Antibody Fv variants against 50S ribosomal protein L23 from Microsporidia

The target was 50S ribosomal protein L23 from Microsporidia, possibly a single domain of it: MPKYHPKERLLKKDKKPPKLIANRVLATDVILFGISNERSARLMEKDNTLTFRCRTESTKLDIKSAFIELYNHEVVKVNTVNTIKGYKKAYIRLKEEGAALKVANDAGII
The starting antibody Fv, with heavy chain residues prefixed H:, light chain residues prefixed L:, and each chain numbered sequentially from its first residue: VH: EVQLVESGGDLVKPGGSLKLSCAASRFIFSARYMSWVRQTPDKRLEWVATIDYDGSKTYYPDSVKGRFTISRDNAKNTLYLQMSSLRSEDTAMYYCAREHERSFDYWGQGTSVTVSS VL: DVVMTQTPLSLPVSLGDQASISCRSSQSVLYINGDSLLHWYLQKPGQSPKVLMYKASIRASGVSDRFSGSGSGTDFTLKISRVEAEDLGVYFCSQSLDLPYTFGAGTKLELK

Computed backbone of the complex, before any changes:
């Protein structure tokens, strides 16, 4: 399969609109992967909070719902930041004490 | 174990109305997409409606659009299907289903709707 | 609408046989991330349908490893390595890539 060739911006505007598909994305497309560094490890241990890279278009409610669907843990709060590199980072605080470490183990983050 | 219990199925005349309920328990209902799926007398399955976790988006096939309304009450952990202008082809067993990655991972026992003169 | 075609519609078996059920979609059900949004359900006699496989090849919780699913895009297969009495019933495939969600007509797995 030849790779998608670069296109002129004006040529993209002339293309037919994409076929309408249900605009609901999968939970695995909302929550992309866990972020693992010293700060995220500290948040897991001390604030019962997981850090994920998420789909930029997703809202906090979308992220909360997707997380519960994938991991089946109650969520207290979701905070997000759109990073300068163009991705959304989500901080997901769980209700059950110690749940962040359980989920990190299940998701393969640690 | 996830539990879904439908109720409200009945015998109704064409043109009539009926409201189905589904009591959900043992999962975080307010975070899940929920659906209705029906099984007609010939045993075929037909998707009927889907609602997002906060009720802000609903989806229907053309066969029921404008006649059926899916709704939810997250405080009561209950899913509803309001049916109106019922036709004989709406006769079916109606199942409440939970969605997981757009599959239906849990189904209730069903409630029977018969539309007949 | 995406039409889901199952073959065979009836599959008589003896216990211990290997069984294979085909599902073909009229359009690709391949989602942009590479997953095929094709699911399998089993409805045992007198019961509601129950999810068996999702996204073509992922077994649902509690499903025996005797079941395996394969395929991508338009052609899908569900295999049972050794049929047991508890496997009898009607198998449905479905797609959830595009609205309306649609189901195959079912394949009835029954004893000879």
């Amino acid at each position: 399969m030849p790779k998608y060739h670069p296109k002129e911006r004006l040529l993209k505007k002339d293309k037919k609109p994409p076929k309408l598909i249900a605009n609901r994305v999968l939970a695995t497309d909302v929550i992309l992967f866990g972020i693992s560094n010293e700060r995220s490890a500290r948040l897991m241990e001390k604030d019962n909070t997981l850090t994920f890279r998420c789909r930029t278009e997703s809202t906090k409610l979308d992220i909360k719902s997707a997380f519960i669907e994938l991991y089946n843990h109650e969520v207290v709060k979701v905070n997000t930041v759109n990073t300068i590199k163009g991705y959304k980072k989500a901080y997901i605080r769980l209700k059950e004490e110690g749940a962040a470490l359980k989920v990190a183990n299940d998701a393969g983050i640690i | 174990e996830v539990q879904l219990v439908e109720s409200g199925g009945d015998l109704v005349k064409p043109g009539g109305s009926l409201k189905l309920s589904c009591a959900a328990s043992r999962f975080i209902f307010s975070a899940r997409y929920m659906s209705w799926v029906r099984q007609t007398p010939d045993k075929r399955l037909e998707w009927v409606a889907t609602i997002d976790y906060d009720g802000s988006k609903t989806y229907y096939p053309d066969s029921v659009k404008g006649r059926f309304t899916i709704s939810r009450d997250n405080a009561k952990n209950t899913l509803y299907l309001q049916m109106s202008s019922l036709r004989s082809e709406d006769t079916a067993m109606y199942y409440c289903a939970r969605e997981h990655e757009r599959s239906f991972d849990y189904w209730g026992q069903g409630t029977s709707v018969t539309v007949s003169s | 609408d995406v039409v889901m075609t199952q073959t065979p519609l009836s599959l008589p078996v003896s216990l211990g046989d290997q069984a294979s059920i085909s599902c073909r979609s009229s359009q690709s059900v391949l989602y942009i991330n590479g997953d095929s949004l094709l699911h399998w359900y089993l409805q045992k006699p007198g019961q509601s349908p129950k999810v068996l496989m999702y996204k073509a090849s992922i077994r649902a919780s509690g499903v025996s490893d005797r079941f395996s699913g394969s395929g991508s895009g338009t052609d899908f297969t569900l295999k049972i390595s050794r049929v047991e009495a508890e496997d009898l019933g009607v198998y449905f495939c479905s797609q959830s890539l595009d609205l309306p969600y649609t189901f195959g007509a079912g394949t009835k797995l029954e004893l000879k």
Every structure described here is a computer model, and how well each variant binds was likewise computed from such models, not measured.

The first variant joined two replacements, H:Y53F + L:Y31S. H:Y53, in CDR-H2, lay against target L61 and S65 and hydrogen-bonded to target D62. L:Y31, in CDR-L1, lay against target L26 and D29 and hydrogen-bonded to D29. The pair was computed to be highly unfavorable, so the starting design remained the parent sequence. The model no longer placed the binder reliably, leaving no new contacts to read. Both replacements removed a hydroxyl, and L:Y31S also removed an aromatic ring, which may have weakened the interface, but the two effects cannot be separated here.

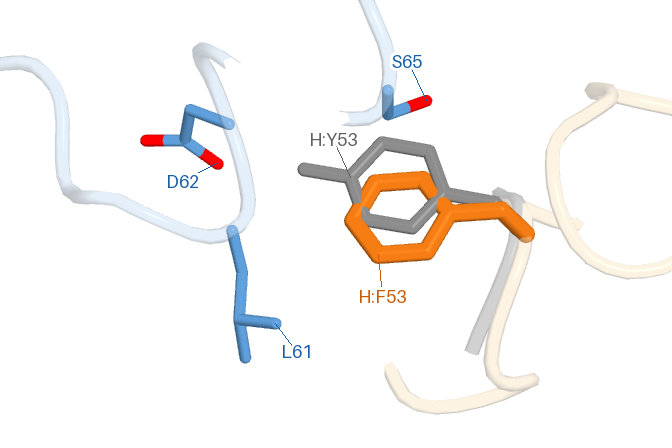
Close-up of H:Y53F, with the old side chain in gray, the new one in orange and target residues L61, D62 and S65 in blue. Only one of the repeated predictions is pictured each time, with dashes for its possible hydrogen bonds; only those that persist from model to model count as bonds in the text.

Next came H:Y33N, in CDR-H1. The tyrosine had rested against target R24, a long, positively charged side chain. This variant ranked far worse than the parent sequence, which was kept. Again the modelled placement was too uncertain to show what the asparagine touched. A likely reason is that asparagine, small and without an aromatic ring, could not replace the broad surface that tyrosine offered to R24.

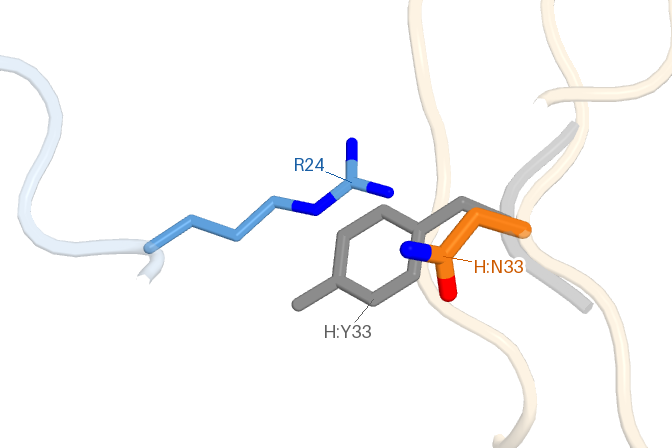
Close-up of H:Y33N laid onto the earlier design's pose, with target residue R24.

The neighboring position was then changed by H:R32Y. In the parent sequence this CDR-H1 arginine lay along target E69. Predicted binding was weaker with tyrosine, and the parent sequence stayed in place. The new side chain still lay against E69, so contact alone does not explain the drop. The probable cost was the arginine's positive charge, which suits an acidic neighbor and which tyrosine lacks.

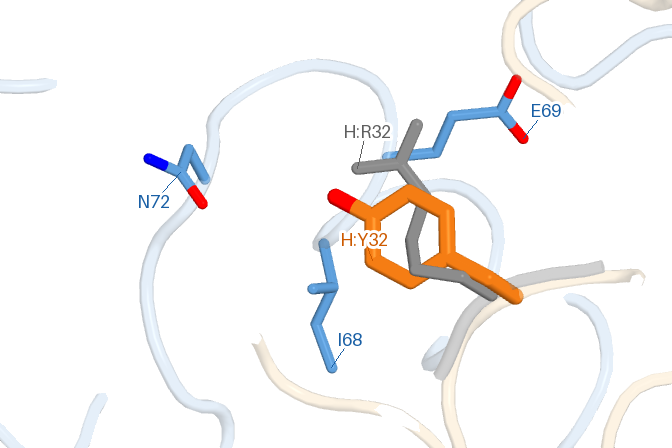
Close-up of H:R32Y, with target residues I68, E69 and N72.

L:L37M exchanged one nonpolar side chain in CDR-L1 for another. L:L37 had packed against target L26. The variant came out level with the parent sequence in the prediction and was not carried forward. Methionine kept the contact with L26, which fits the similar size and nonpolar character of the two residues.

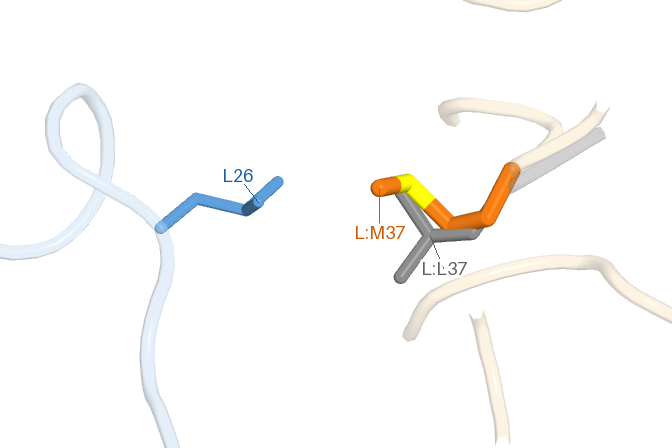
Close-up of L:L37M, with target residue L26.

Two positions earlier in CDR-L1, L:D35P replaced an acidic residue that came only marginally near target L26. This variant ranked better and became the new parent sequence. The proline now packed against L26, while the binder as a whole settled into a somewhat different pose. Exchanging a charged side chain for a nonpolar one beside a leucine probably helped, though the shift in pose may have contributed too.

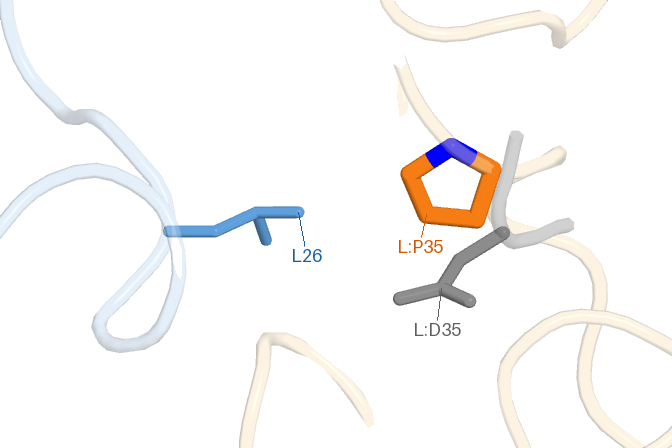
Close-up of L:D35P, with target residue L26.

H:K57F lay in CDR-H2, where the lysine had made no lasting contact with the target. The change made no clear difference to predicted binding, and the parent sequence was retained. Phenylalanine did find a surface, packing against target K19, and in the shifted pose H:E101 also came to rest on target L26. These added contacts brought no clear predicted gain, and the model does not show why.

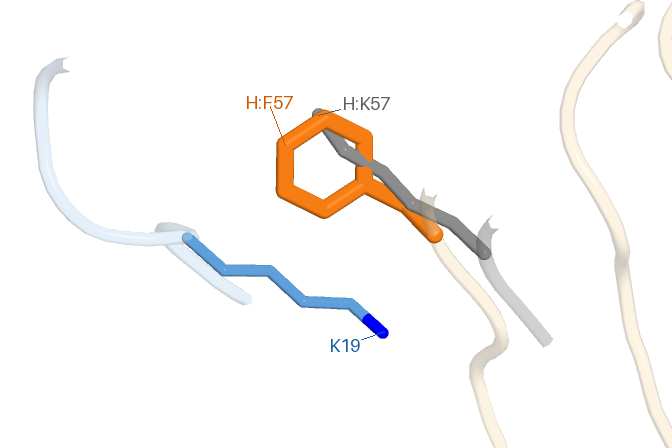
Close-up of H:K57F, with target residue K19.

The next variant combined L:P35W + L:L97H. L:P35 packed against target L26, while L:L97, in CDR-L3, made only slight contact with target K19 and I21. Together the replacements came out behind in the prediction, so the parent sequence was unchanged. The tryptophan had no lasting contact with the target, and the histidine only grazed target A22. Tryptophan's bulk may have fitted poorly where the compact proline had sat, but the share owed to each replacement is unknown.

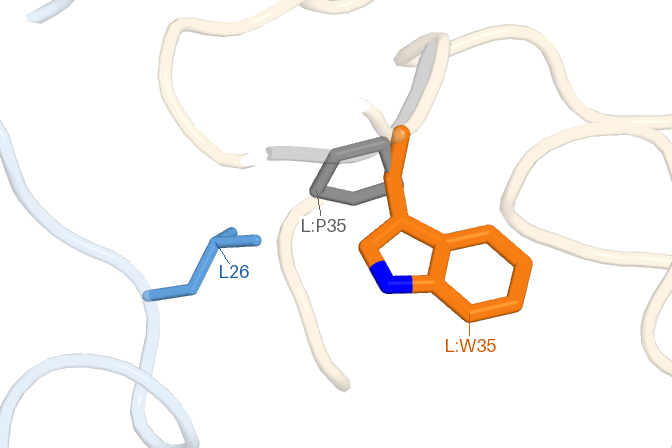
Close-up of L:P35W, with target residue L26.

L:Y101F removed a single hydroxyl group in CDR-L3. That tyrosine had hydrogen-bonded to target R24. Predicted binding was about the same, and the parent sequence was kept. The pose moved, and the phenylalanine was left with only slight contact with R24. The hydrogen bond therefore seems to have contributed little to the prediction, perhaps because other binder residues also engaged R24.

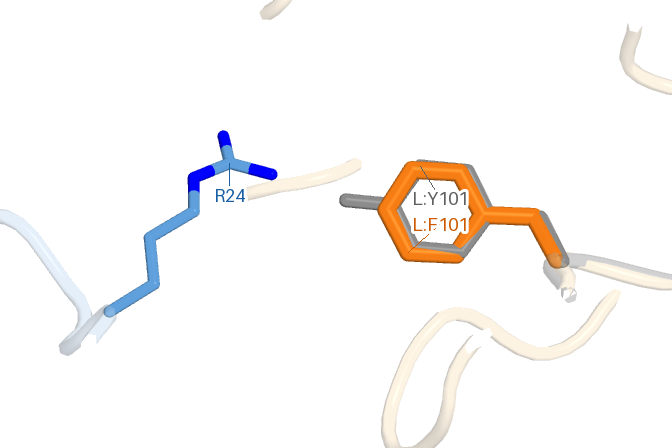
Close-up of L:Y101F, with the old binder laid onto the new pose and target residue R24.

At L:Y31, L:Y31D was tried alone. The tyrosine still packed against target L26 and D29 and hydrogen-bonded to D29. The aspartate variant was computed to be unfavorable and was set aside. It put a negative charge close to the negative charge of D29, a likely source of repulsion. New contacts from H:E101 to L26 and from L:N33 to D29 did not make up for the change.

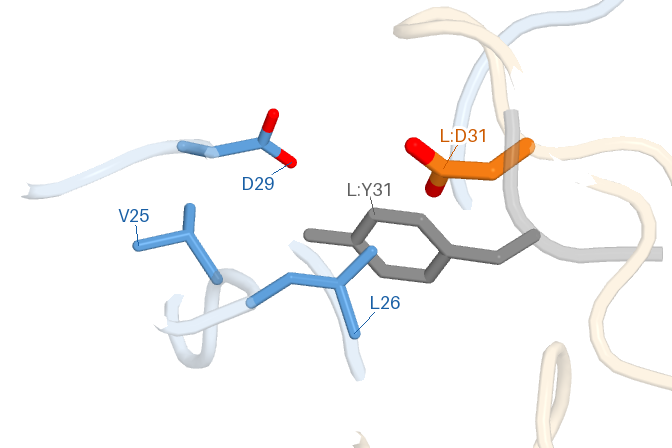
Close-up of L:Y31D, with target residues V25, L26 and D29.

L:L37Q returned to the leucine that packed against target L26, this time with a polar replacement of similar length. It ranked far worse, and the parent sequence stood. Glutamine made only marginal contact with L26, and L:P35 lost its own packing there as well. Unlike methionine, glutamine is polar, so it was probably a poor partner for this nonpolar patch.

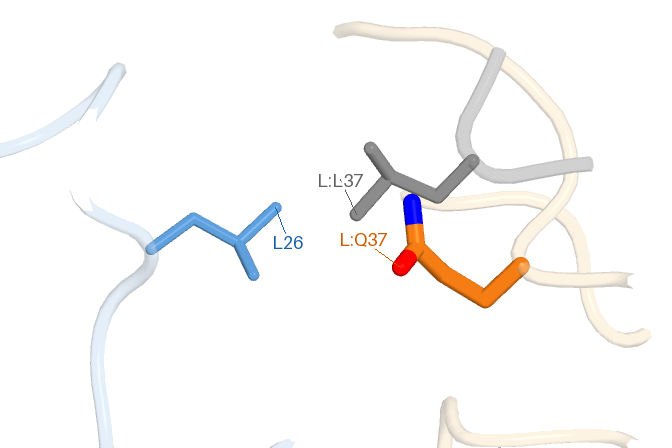
Close-up of L:L37Q, with target residue L26.

L:Y31V put a small nonpolar side chain where the tyrosine had touched target L26 and D29. Predicted binding was much weaker, and the parent sequence was retained. In a shifted pose the valine merely brushed target P18, although L:L97 gained packing on target I21. Valine has neither the aromatic ring nor the hydroxyl of tyrosine, and the loss of both probably mattered.

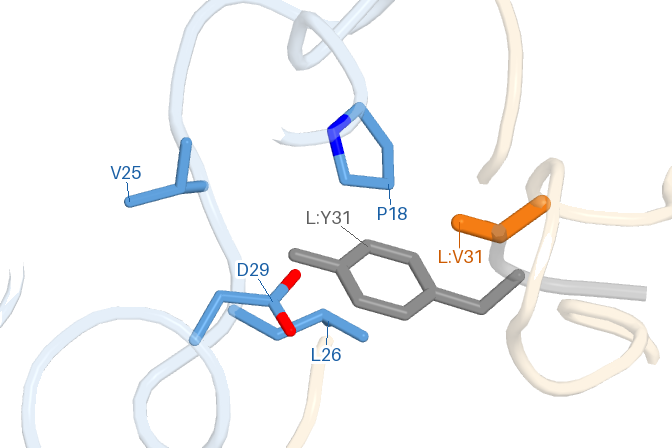
Close-up of L:Y31V, with target residues P18, V25, L26 and D29.

Two CDR-H3 and CDR-L3 positions changed together in H:E101M + L:D98E. H:E101 had hydrogen-bonded to target T28 through its side chain and to target E69 through its backbone; L:D98 had packed against target K19. The variant came out ahead in the prediction and became the parent sequence. The methionine packed against L26 and T28 while the backbone bond to E69 remained, and L:E98 kept its place on K19. H:D54 gained packing on target L61, whereas L:P35 lost its contact with L26. Nonpolar contact between methionine and L26 is a plausible source of the gain, but the two replacements were never tested apart.

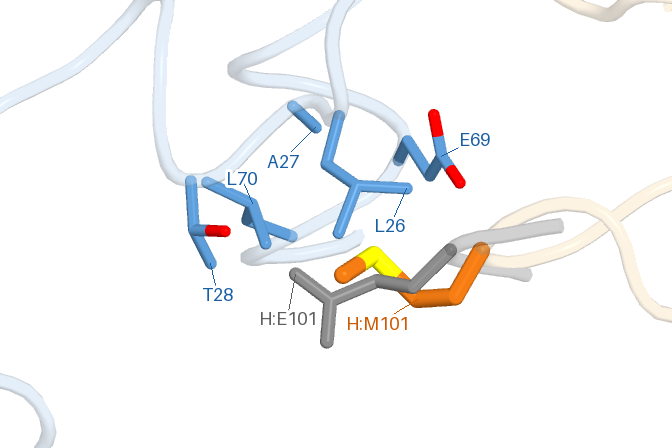
Close-up of H:E101M, with target residues L26, A27, T28, E69 and L70.

H:K57F was then repeated on the new parent sequence, where the lysine still had no lasting contact with the target. Once more the outcome was about even, and the replacement was not kept. This time the phenylalanine found no steady partner either. The pose shifted, H:Y53 gained a hydrogen bond to the backbone of target D62, and L:E98 lost its packing on K19. A side chain without a steady partner would be expected to have little direct effect.

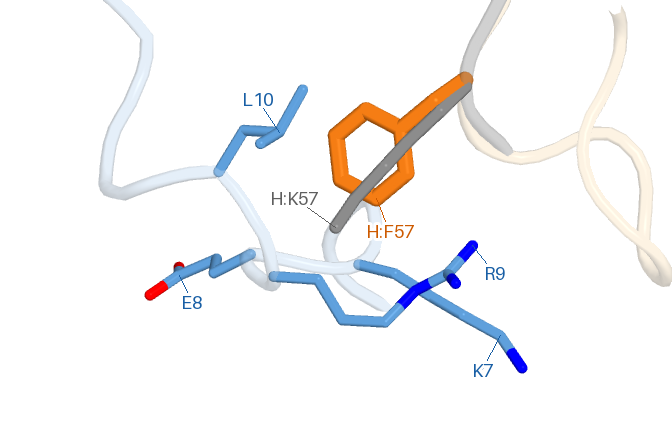
Close-up of H:K57F, with the old binder laid onto the new pose and target residues K7, E8, R9 and L10.

H:D52K reversed the charge at a CDR-H2 position that had made no steady contact with the target. Predicted binding was stronger, and this variant became the parent sequence. The lysine formed a salt bridge with target D62, though L:E98 no longer packed against K19. The attraction between opposite charges is the likeliest reason for the gain.

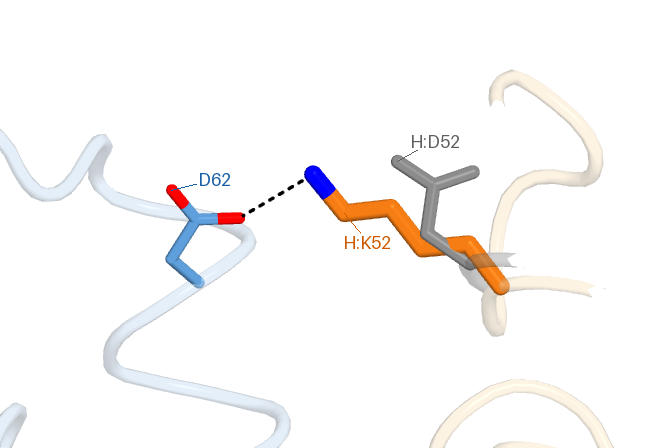
Close-up of H:D52K, with target residue D62.

L:Y101F was tested again in this new setting, where the tyrosine hydrogen-bonded to target R24. The prediction was essentially unchanged, and the tyrosine stayed. Phenylalanine packed against target I21 instead, so a nonpolar contact may have offset the lost hydrogen bond.

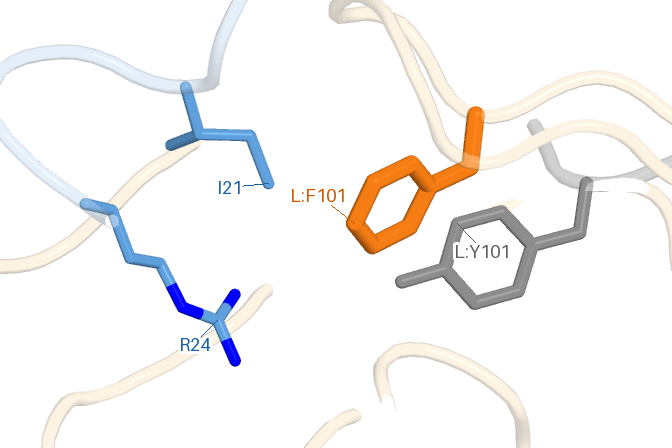
Close-up of L:Y101F, with target residues I21 and R24.

L:P35D restored the original aspartate at a position that, in the current parent sequence, no longer had a steady target contact. It ranked about level, and the proline was kept. The aspartate touched nothing on the target either. Several contacts elsewhere disappeared: H:R102 packing on R24, the L:Y31 hydrogen bond to the backbone of L26, and L:L37 packing on L26. Why these losses carried no clear penalty is not evident from the model.

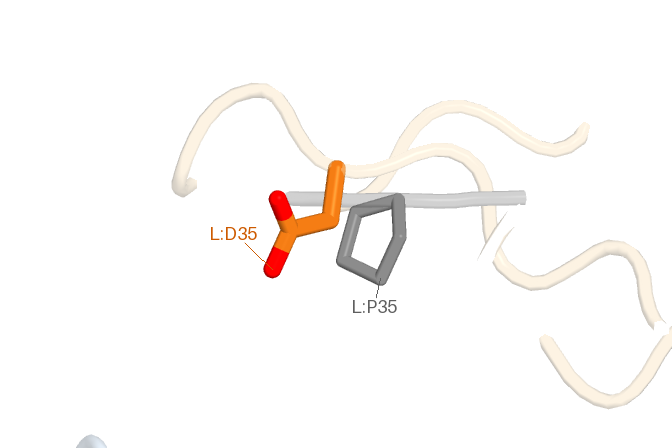
Close-up of L:P35D, where no target residue is close enough to be drawn.

Finally, L:S36N changed a CDR-L1 serine that had no steady contact with the target. Predicted binding was about the same, so the parent sequence was unchanged. Asparagine made no steady contact either, which fits the flat result.

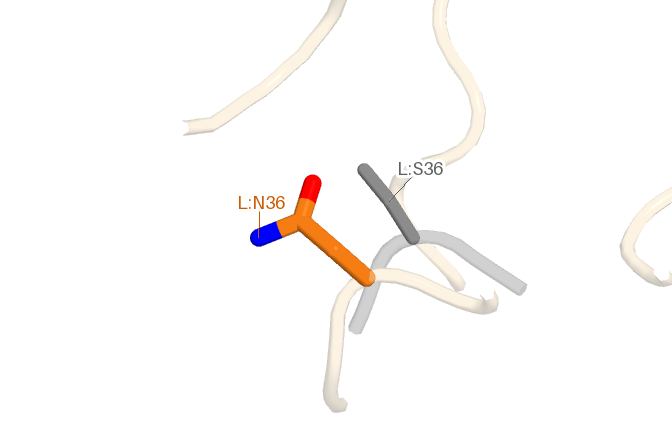
Close-up of L:S36N, where no target residue is close enough to be drawn.

The overall best was therefore the variant carrying H:D52K, H:E101M, L:D35P and L:D98E, whose predicted binding was far stronger than that of the starting design: VH: EVQLVESGGDLVKPGGSLKLSCAASRFIFSARYMSWVRQTPDKRLEWVATIKYDGSKTYYPDSVKGRFTISRDNAKNTLYLQMSSLRSEDTAMYYCAREHMRSFDYWGQGTSVTVSS VL: DVVMTQTPLSLPVSLGDQASISCRSSQSVLYINGPSLLHWYLQKPGQSPKVLMYKASIRASGVSDRFSGSGSGTDFTLKISRVEAEDLGVYFCSQSLELPYTFGAGTKLELK

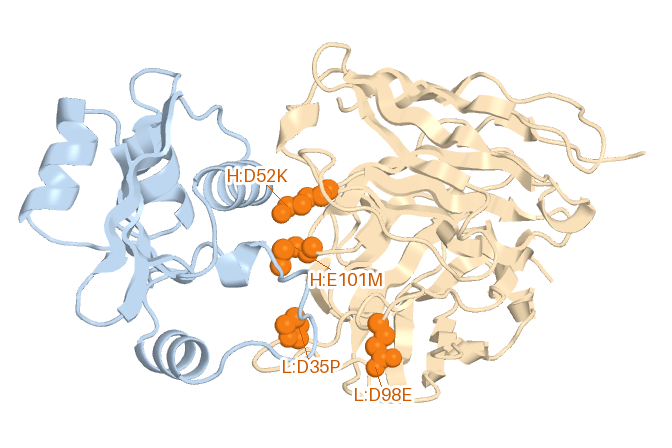
The whole final complex, with the target in pale blue, the binder in pale orange and the side chains that differ from the start as orange spheres.

Taken together, the predictions favor a binder that meets three features of this target. The first is the nonpolar surface at L26. L:L37 served it well, methionine was an equal substitute and polar glutamine was not. H:M101 also packed there, though its benefit was seen only together with L:D98E. Proline at L:35 helped while it touched L26, but once that contact was gone, aspartate did about as well.

The second is the acidic set of D29, D62 and E69. The predictions favor positive charge at H:52, facing D62, and at H:32, beside E69. Next to D29 and L26, L:Y31 appears to need both its aromatic ring and its hydroxyl: aspartate and valine each fared worse alone, while serine failed only in company with H:Y53F. An added acid near D29 is best avoided.

The third is R24. H:Y33 looks important there, since asparagine was strongly disfavored, and H:E99 formed a salt bridge with R24 in the final model, though it was never varied. The hydroxyl of L:Y101 seems dispensable. Positions without steady target contacts, such as H:K57 and L:S36, offered no clear gain from the replacements tried.